User: I'm looking at a 4Fe-4S Wbl-type domain-containing protein from Nocardiopsaceae, and a 64-residue minibinder against it.
Target sequence: MDPREMTNRQLGDVLLATTRPCASSPELFFATDDETESARRMREQAASVLCAECPARRLCFEYATRTEPEHGFWAGCTAEEIRMFNQLGEVA
Starting binder sequence: NKTKKEIAKIFKRVKKHFKKNPKKSVDDFFEKASKFMNLMFPPEENPEIRKELKKFKKELYKLQ

Here is the predicted structure of the unmutated complex.
């Protein structure tokens, strides 16, 4: 099924049911309060490698673009990047 | 095609955003934009995305 045809509930349910690398390494997907910018970049790079291997990457991306989570790293993109590019693509 | 027009419209806005932030590295910005656009328009379903990304990269370098 095309992720763009699924509801937010359906996307969330499938994501929870899918074996995802981020579930095994959750610390790579959320910033800490005292994290330096260098540490953030390294953490995000490591998380990006895991997202590239994730079988649910496309579903994760669709969920994150719709719900615009406040925090985290989704489908290889930070929550901030997703919100920024969403706004740039949404005005039409 | 409708998808090509959508891609071009997004790139026009992303380019405008980049102009507002002139000290950013073109390479860093393009890497982020390319990652997002390949997820938004997967090449398997949107074969034109690769060509449009090449054009976009050239346009960003012209702004330096």
């Amino acid at each position: 099924m095309d992720p763009r045809e699924m509801t937010n509930r359906q996307l969330g349910d499938v994501l929870l049911a899918t074996t995802r690398p981020c579930a095994s390494s959750p610390e790579l997907f959320f910033a800490t309060d005292d994290e330096t910018e260098s540490a953030r970049r390294m953490r995000e790079q490591a998380a990006s490698v895991l997202c590239a291997e994730c079988p649910a990457r496309r579903l994760c991306f669709e969920y994150a673009t719709r719900t615009e989570p406040e925090h985290g790293f989704w489908a290889g993109c930070t929550a901030e990047e997703i919100r920024m590019f969403n706004q740039l693509g949404e005005v039409a | 095609n409708k998808t090509k027009k959508e891609i071009a419209k997004i790139f026009k806005r992303v380019k405008k955003h980049f102009k507002k932030n002139p000290k950013k590295s073109v390479d860093d910005f393009f890497e982020k934009a390319s990652k997002f656009m390949n997820l938004m328009f997967p090449p398997e379903e949107n074969p034109e995305i690769r060509k449009e990304l090449k054009k976009f990269k050239k346009e960003l370098y012209k702004l330096q």
How does this design sit on the target?

Reply: Its first two helices and the loop after them do the work. On helix 1, I10, R13, V14 and H17 line up along target F85, M84, L88 and G89, with R13 also hydrogen-bonding to the backbone of L88. On helix 2, A33, F36, L39 and M40 cover a nonpolar patch around target F61 and F85, while K32 pairs with target E81 and K35 hydrogen-bonds to the backbone of target G76. In the loop, binder E45 forms salt bridges with target R4 and R58. Everything here, poses and binding outcomes alike, is predicted from modelled complexes; none of it is measured.

User: Take the mutant R13K, A33L, K35E and F36L. That touches one helix 1 residue and three on helix 2.

Reply: R13 and K35 hold target backbone at L88 and G76, A33 rests on F85, and F36 sits between F61 and F85. With all four swaps, the mutant is less likely to bind than the parent sequence, by the model, so the parent stays. No reliable placement emerges for the new side chains. K35E reverses a charge and two other swaps resize nonpolar side chains, but the set can't be untangled.

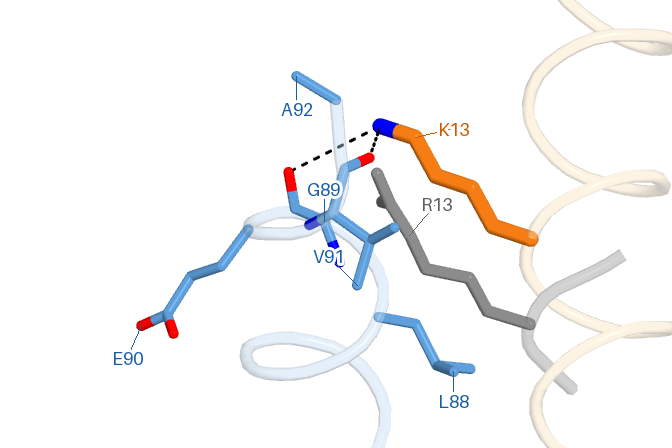
R13K beside target L88, G89, E90, V91 and A92, with the old side chain gray, the new one orange and the target's residues blue. Throughout, dashed lines are the polar contacts of just the one model drawn; a bond that most other predictions lack is treated as absent in the text.

User: What about F36I + L39A, both on helix 2?

Reply: F36 touches target F61 and F85; L39 touches R57, F61 and A75. The model makes this mutant less likely to bind, and the parent sequence is unchanged. It gives no dependable pose. Both swaps shrink nonpolar side chains near F61, so lost packing is a plausible reason for the pair, not for either alone.

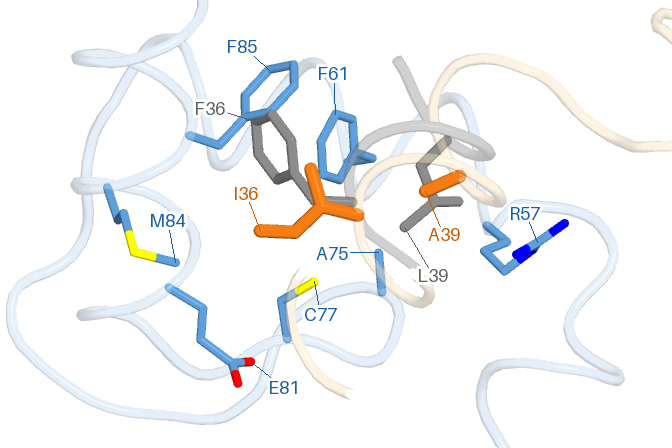
F36I and L39A near target R57, F61, A75, C77, E81, M84 and F85.

User: Now K35R + L39A. K35 is the one holding the G76 backbone?

Reply: Yes, and it also lies against target G76 and C77, while L39 covers R57, F61 and A75. This mutant is more likely to bind, by the model, and both swaps carry forward. R35 now forms salt bridges with target E44 and E81, despite sitting close to the like-charged R40. A39 keeps only F61. Elsewhere, binder E31 pairs with target R41, and F36 reaches I82 and N86. The new acidic partners probably help, though L39A came along too.

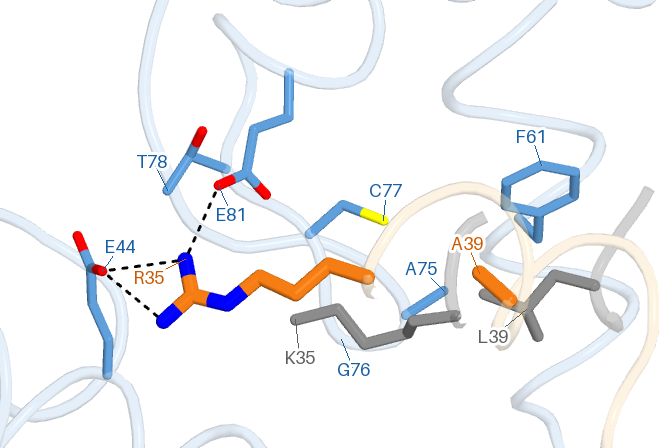
K35R and L39A near target E44, F61, A75, G76, C77, T78 and E81.

User: From that parent, F36E + A39L puts a leucine back at 39 and an acid at 36.

Reply: F36 is now packed among target F61, I82, F85 and N86, and A39 lies on F61. The mutant is far less likely to bind, by the model, so neither swap is kept. The predicted pose can't be trusted. A charged glutamate probably suits that mostly nonpolar pocket badly, but A39L may contribute.

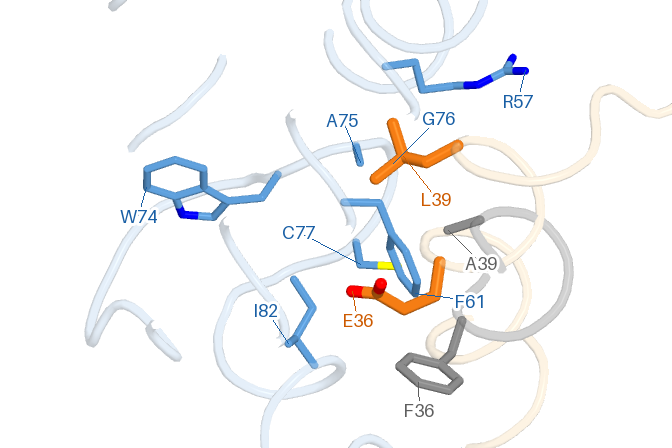
F36E and A39L laid onto the parent's pose, near target R57, F61, W74, A75, G76, C77 and I82.

User: Next, F29Y, F36L, E44D and E45K: two helix 2 aromatics and two loop acids.

Reply: F29 touches target F85, F36 has the contacts just described, binder E44 pairs with target R57, and binder E45 pairs with target R58. Together the swaps make binding less likely, by the model, and the parent sequence stands. The pose shifts: Y29 moves to M84, L36 touches F61, C77, E81 and F85, and D44 keeps its salt bridge with R57. K45 finds no lasting partner, plausibly because it shares R58's positive charge. I10 and V14 also lose contacts.

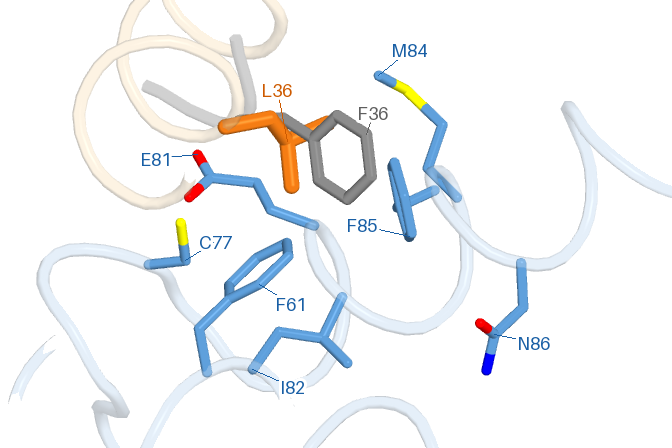
F36L near target F61, C77, E81, I82, M84, F85 and N86.

User: And V14A + F41Y? One is on helix 1, the other in the loop.

Reply: V14 packs against target F85 and L88; F41 has no lasting target contact. This mutant is more likely to bind than the parent sequence, by the model, so A14 and Y41 carry forward. Yet A14 only grazes F85 and L88, Y41 still touches nothing, and R35 loses packing on target E44 and E81. The contacts don't explain the gain.

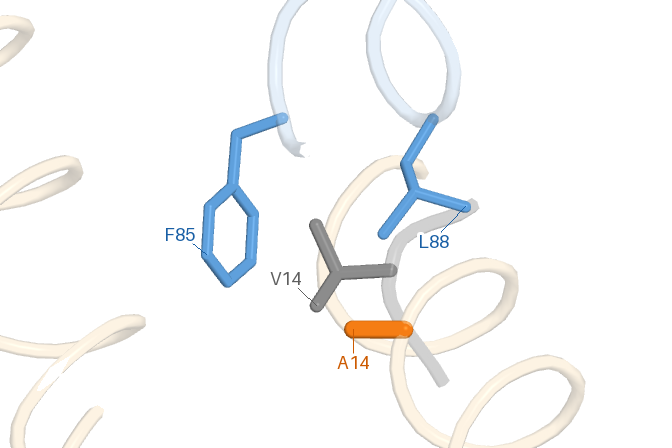
V14A beside target F85 and L88.

User: Then A39K + E45L, a charge on helix 2 and a nonpolar residue in the loop.

Reply: A39 rests on target F61, and E45 has its salt bridge with target R58. By the model, binding becomes far less likely, and both swaps are dropped. No trustworthy pose comes back. L45 can't pair with R58, and K39 brings charge to a nonpolar spot; either could matter.

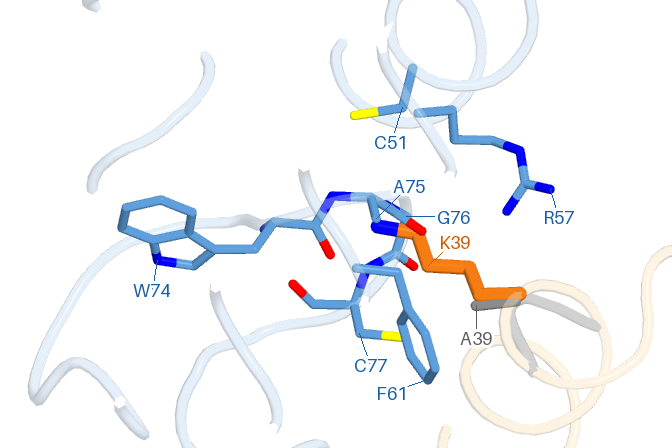
A39K laid onto the parent's pose, near target C51, R57, F61, W74, A75, G76 and C77.

User: How about R13K, K16I, H17Y and F36I? Three of those are on helix 1, and F36I has come up before.

Reply: R13 bonds to the backbone of target L88 and pairs with E90; K16 touches nothing steadily; H17 packs on M84 and L88; F36 packs on F61, I82 and F85. This time the mutant is more likely to bind, by the model, and all four swaps carry forward. K13 bonds to the backbone of G89 and reaches V91, where I16 also lands. Y17 covers M84, Q87, L88 and V91 and hydrogen-bonds to Q87. I36 keeps F61 and F85. The pose shifts, and binder E6 now pairs with target R4. Extra nonpolar surface at V91 likely helps, but the swaps aren't separated.

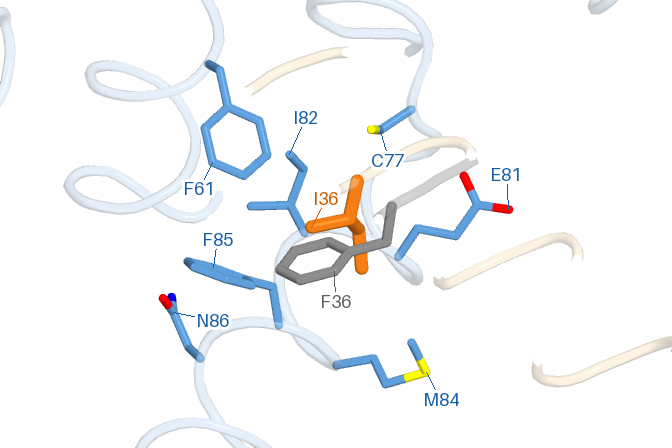
F36I near target F61, C77, E81, I82, M84, F85 and N86.

User: With I36 in the parent, try I36M + N38D on helix 2.

Reply: I36 touches target F61 and F85, and N38 just grazes R57. The model rates this mutant far less likely to bind, so the parent sequence stays. It offers no firm pose. Methionine is still nonpolar, and an acid near R57 might seem welcome, so the contacts don't explain the drop.

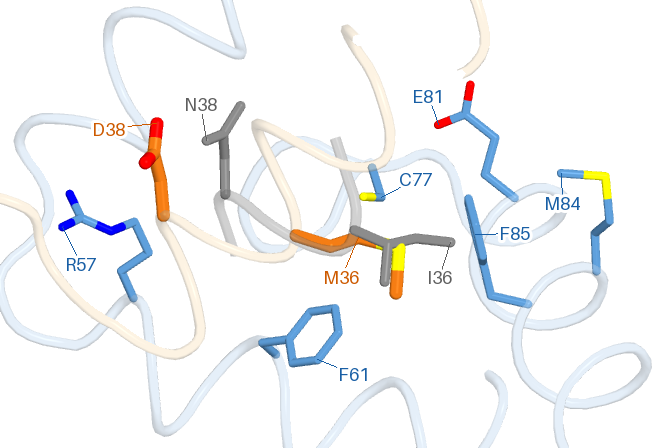
I36M and N38D near target R57, F61, C77, E81, M84 and F85.

User: K20Q + P42K, then: the helix 1 residue and the loop residue.

Reply: K20 has no steady target contact; P42 packs on target R58. By the model the mutant is more likely to bind, and Q20 and K42 join the parent sequence. Neither new residue touches the target steadily. K13 gains a hydrogen bond to the backbone of V91, but why these swaps would bring that is unclear.

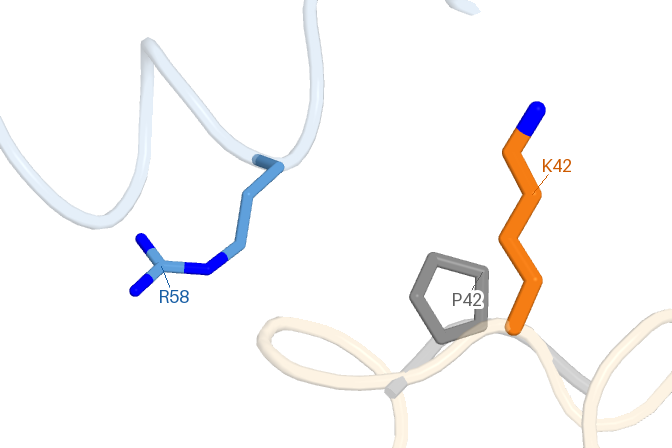
P42K beside target R58.

User: And K2R + K4L, right at the start of helix 1?

Reply: Neither lysine has a steady target contact. Even so, the mutant is far less likely to bind, by the model, and both swaps are left out. The modelled pose is unreliable. K2R keeps its charge while K4L loses one, but nothing in the contacts accounts for so large a fall.

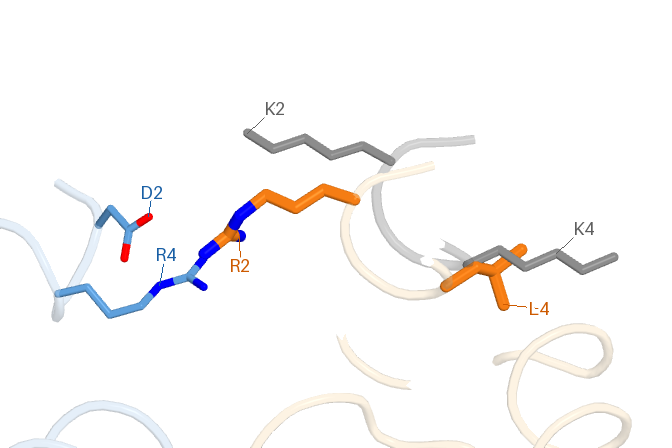
K2R and K4L laid onto the parent's pose, near target D2 and R4.

User: Back on helix 2, I36L + N38T. Isoleucine to leucine sounds mild.

Reply: I36 still packs on target F61 and F85, and the backbone of N38 hydrogen-bonds to R57. Mild or not, binding is far less likely, by the model, and the parent sequence holds. No confident arrangement is found. Leucine is equally nonpolar and similar in size, so the contacts leave this result unexplained.

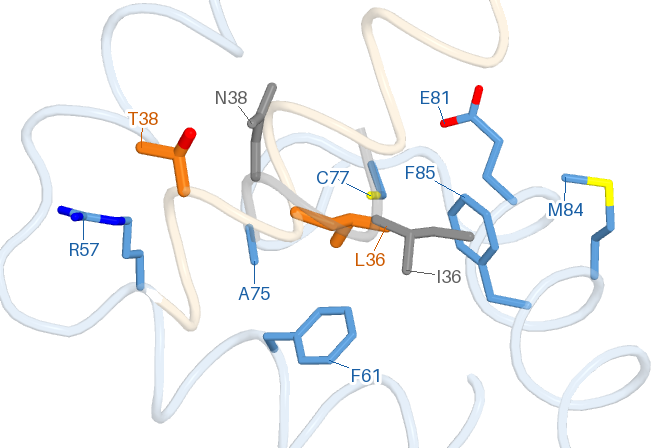
I36L and N38T near target R57, F61, A75, C77, E81, M84 and F85.

User: What does A14E + A39E do, with one acid on each helix?

Reply: A14 lies on target L88, and A39 on F61 and A75. The mutant is far less likely to bind, by the model, so both alanines remain. The model can't place it convincingly. Each swap puts a larger, charged side chain against nonpolar neighbours, a likely reason for the pair to fail.

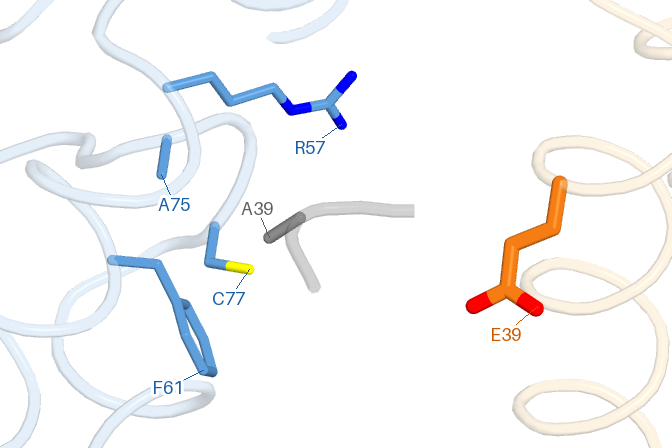
A39E laid onto the parent's pose, near target R57, F61, A75 and C77.

User: I16F + F29L moves an aromatic ring from helix 2 to helix 1, in effect.

Reply: I16 packs on target V91, and F29 on M84. By the model this mutant is far less likely to bind, and the parent sequence is retained. F16 still meets V91, but L29 loses M84. K13 drops its bond to the V91 backbone, A14 leaves L88, and Y17 loses its hydrogen bond to Q87. K32 gains a salt bridge with E81, which probably doesn't make up for those losses.

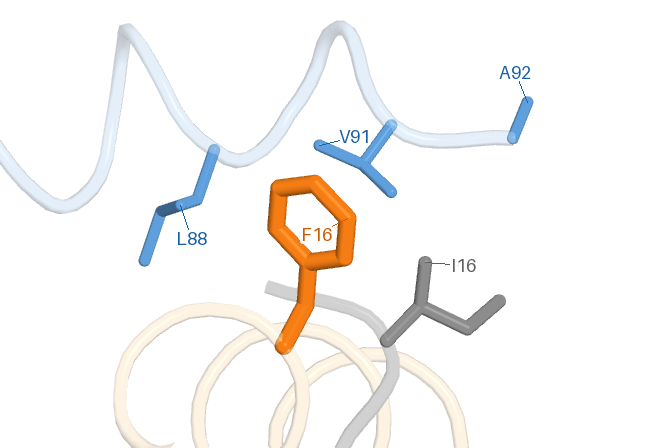
I16F near target L88, V91 and A92.

User: Then E6K, K13E, I36L and A39S, with two charge reversals on helix 1.

Reply: E6 pairs with target R4, K13 packs on L88 and bonds to the V91 backbone, I36 covers F61 and F85, and A39 covers F61 and A75. All four together leave the mutant far less likely to bind, by the model, and none is kept. Its pose is too uncertain to read. K6 would face the like-charged R4, a plausible penalty, but the other swaps may matter as much.

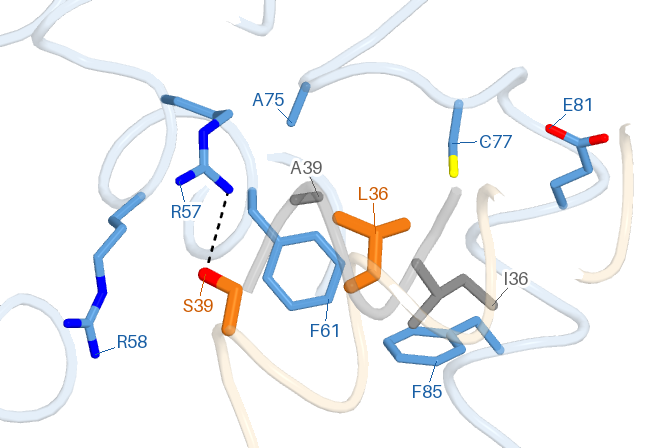
I36L and A39S near target R57, R58, F61, A75, C77, E81 and F85.

User: E6K again, now with A14W, R35Q and A39N?

Reply: In the parent sequence R35 forms salt bridges with target E44 and E81 and packs on F73; E6, A14 and A39 are as before. The mutant is far less likely to bind, by the model, and the parent stays. The binder adopts a different pose: K6 meets V91, W14 covers M84 and L88, Q35 bonds to the backbone of R58, and N39 hydrogen-bonds to E62. Neutral Q35 can't replace R35's salt bridges, which may be part of the cost.

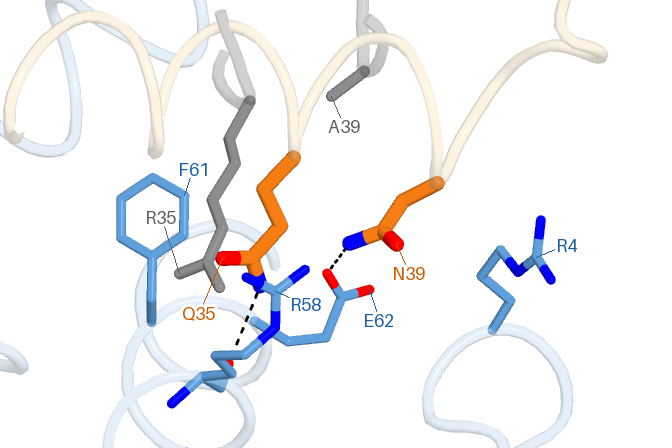
R35Q and A39N near target R4, R58, F61 and E62, with the old binder laid onto the new pose.

User: And K32L + M40W, both on helix 2?

Reply: K32 packs on target E81 and M84, and M40 on F61 and F85. The model finds this mutant far less likely to bind, so K32 and M40 stay. It yields no settled pose. L32 loses the positive charge beside E81, and W40 is much bulkier than methionine; either may hurt.

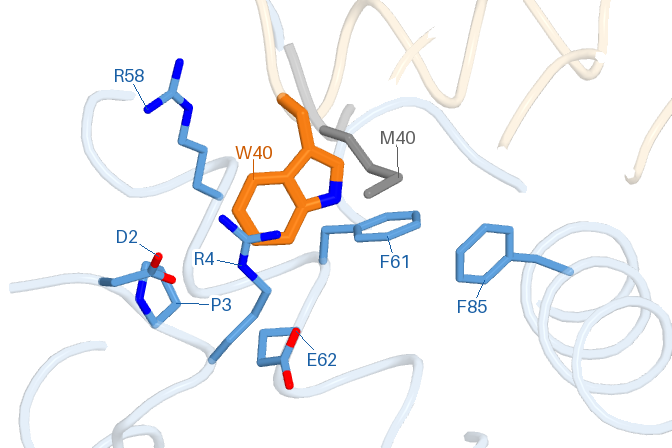
M40W near target D2, P3, R4, R58, F61, E62 and F85.

User: Which sequence comes out best overall?

Reply: The parent sequence as it stands after K20Q + P42K, which also carries K35R, L39A, V14A, F41Y, R13K, K16I, H17Y and F36I. It is far more likely to bind than the starting design, by the model, and its predicted interface is confident.
Final binder sequence: NKTKKEIAKIFKKAKIYFKQNPKKSVDDFFEKASRIMNAMYKPEENPEIRKELKKFKKELYKLQ

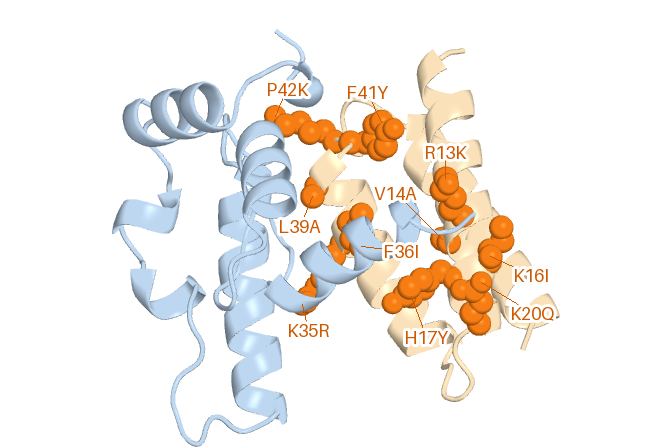
The whole final complex, with the target pale blue, the binder pale orange, and the side chains that differ from the start as orange spheres.

User: So what does this target want from a binder?

Reply: The predictions favor two helices with different jobs. On helix 1, they favor nonpolar I16 near target V91, an aromatic Y17 across M84, L88 and V91, and a small A14 at L88; the mutants with glutamate or tryptophan at 14 fare far worse. A positive K13 suits the backbone near V91, and an acidic E6 suits R4.

On helix 2, they favor a nonpolar residue at 36 against F61 and F85. Isoleucine is the final choice, but F36I loses beside L39A and wins in a later combination, so context matters. A small A39 fits by F61 and A75, though L39A also has one loss and one win. R35 suits acidic E44 and E81, F29 and K32 sit well by M84, and M40 covers F61 and F85.

What to avoid is charge against the F61 and F85 patch, and positive charge facing R4. Leave N38 alone too, since both mutants that change it do badly. Nearly every lesson comes from swaps made together, so each is a lead to test singly, and the K2R + K4L result warns that residues without contacts can still matter.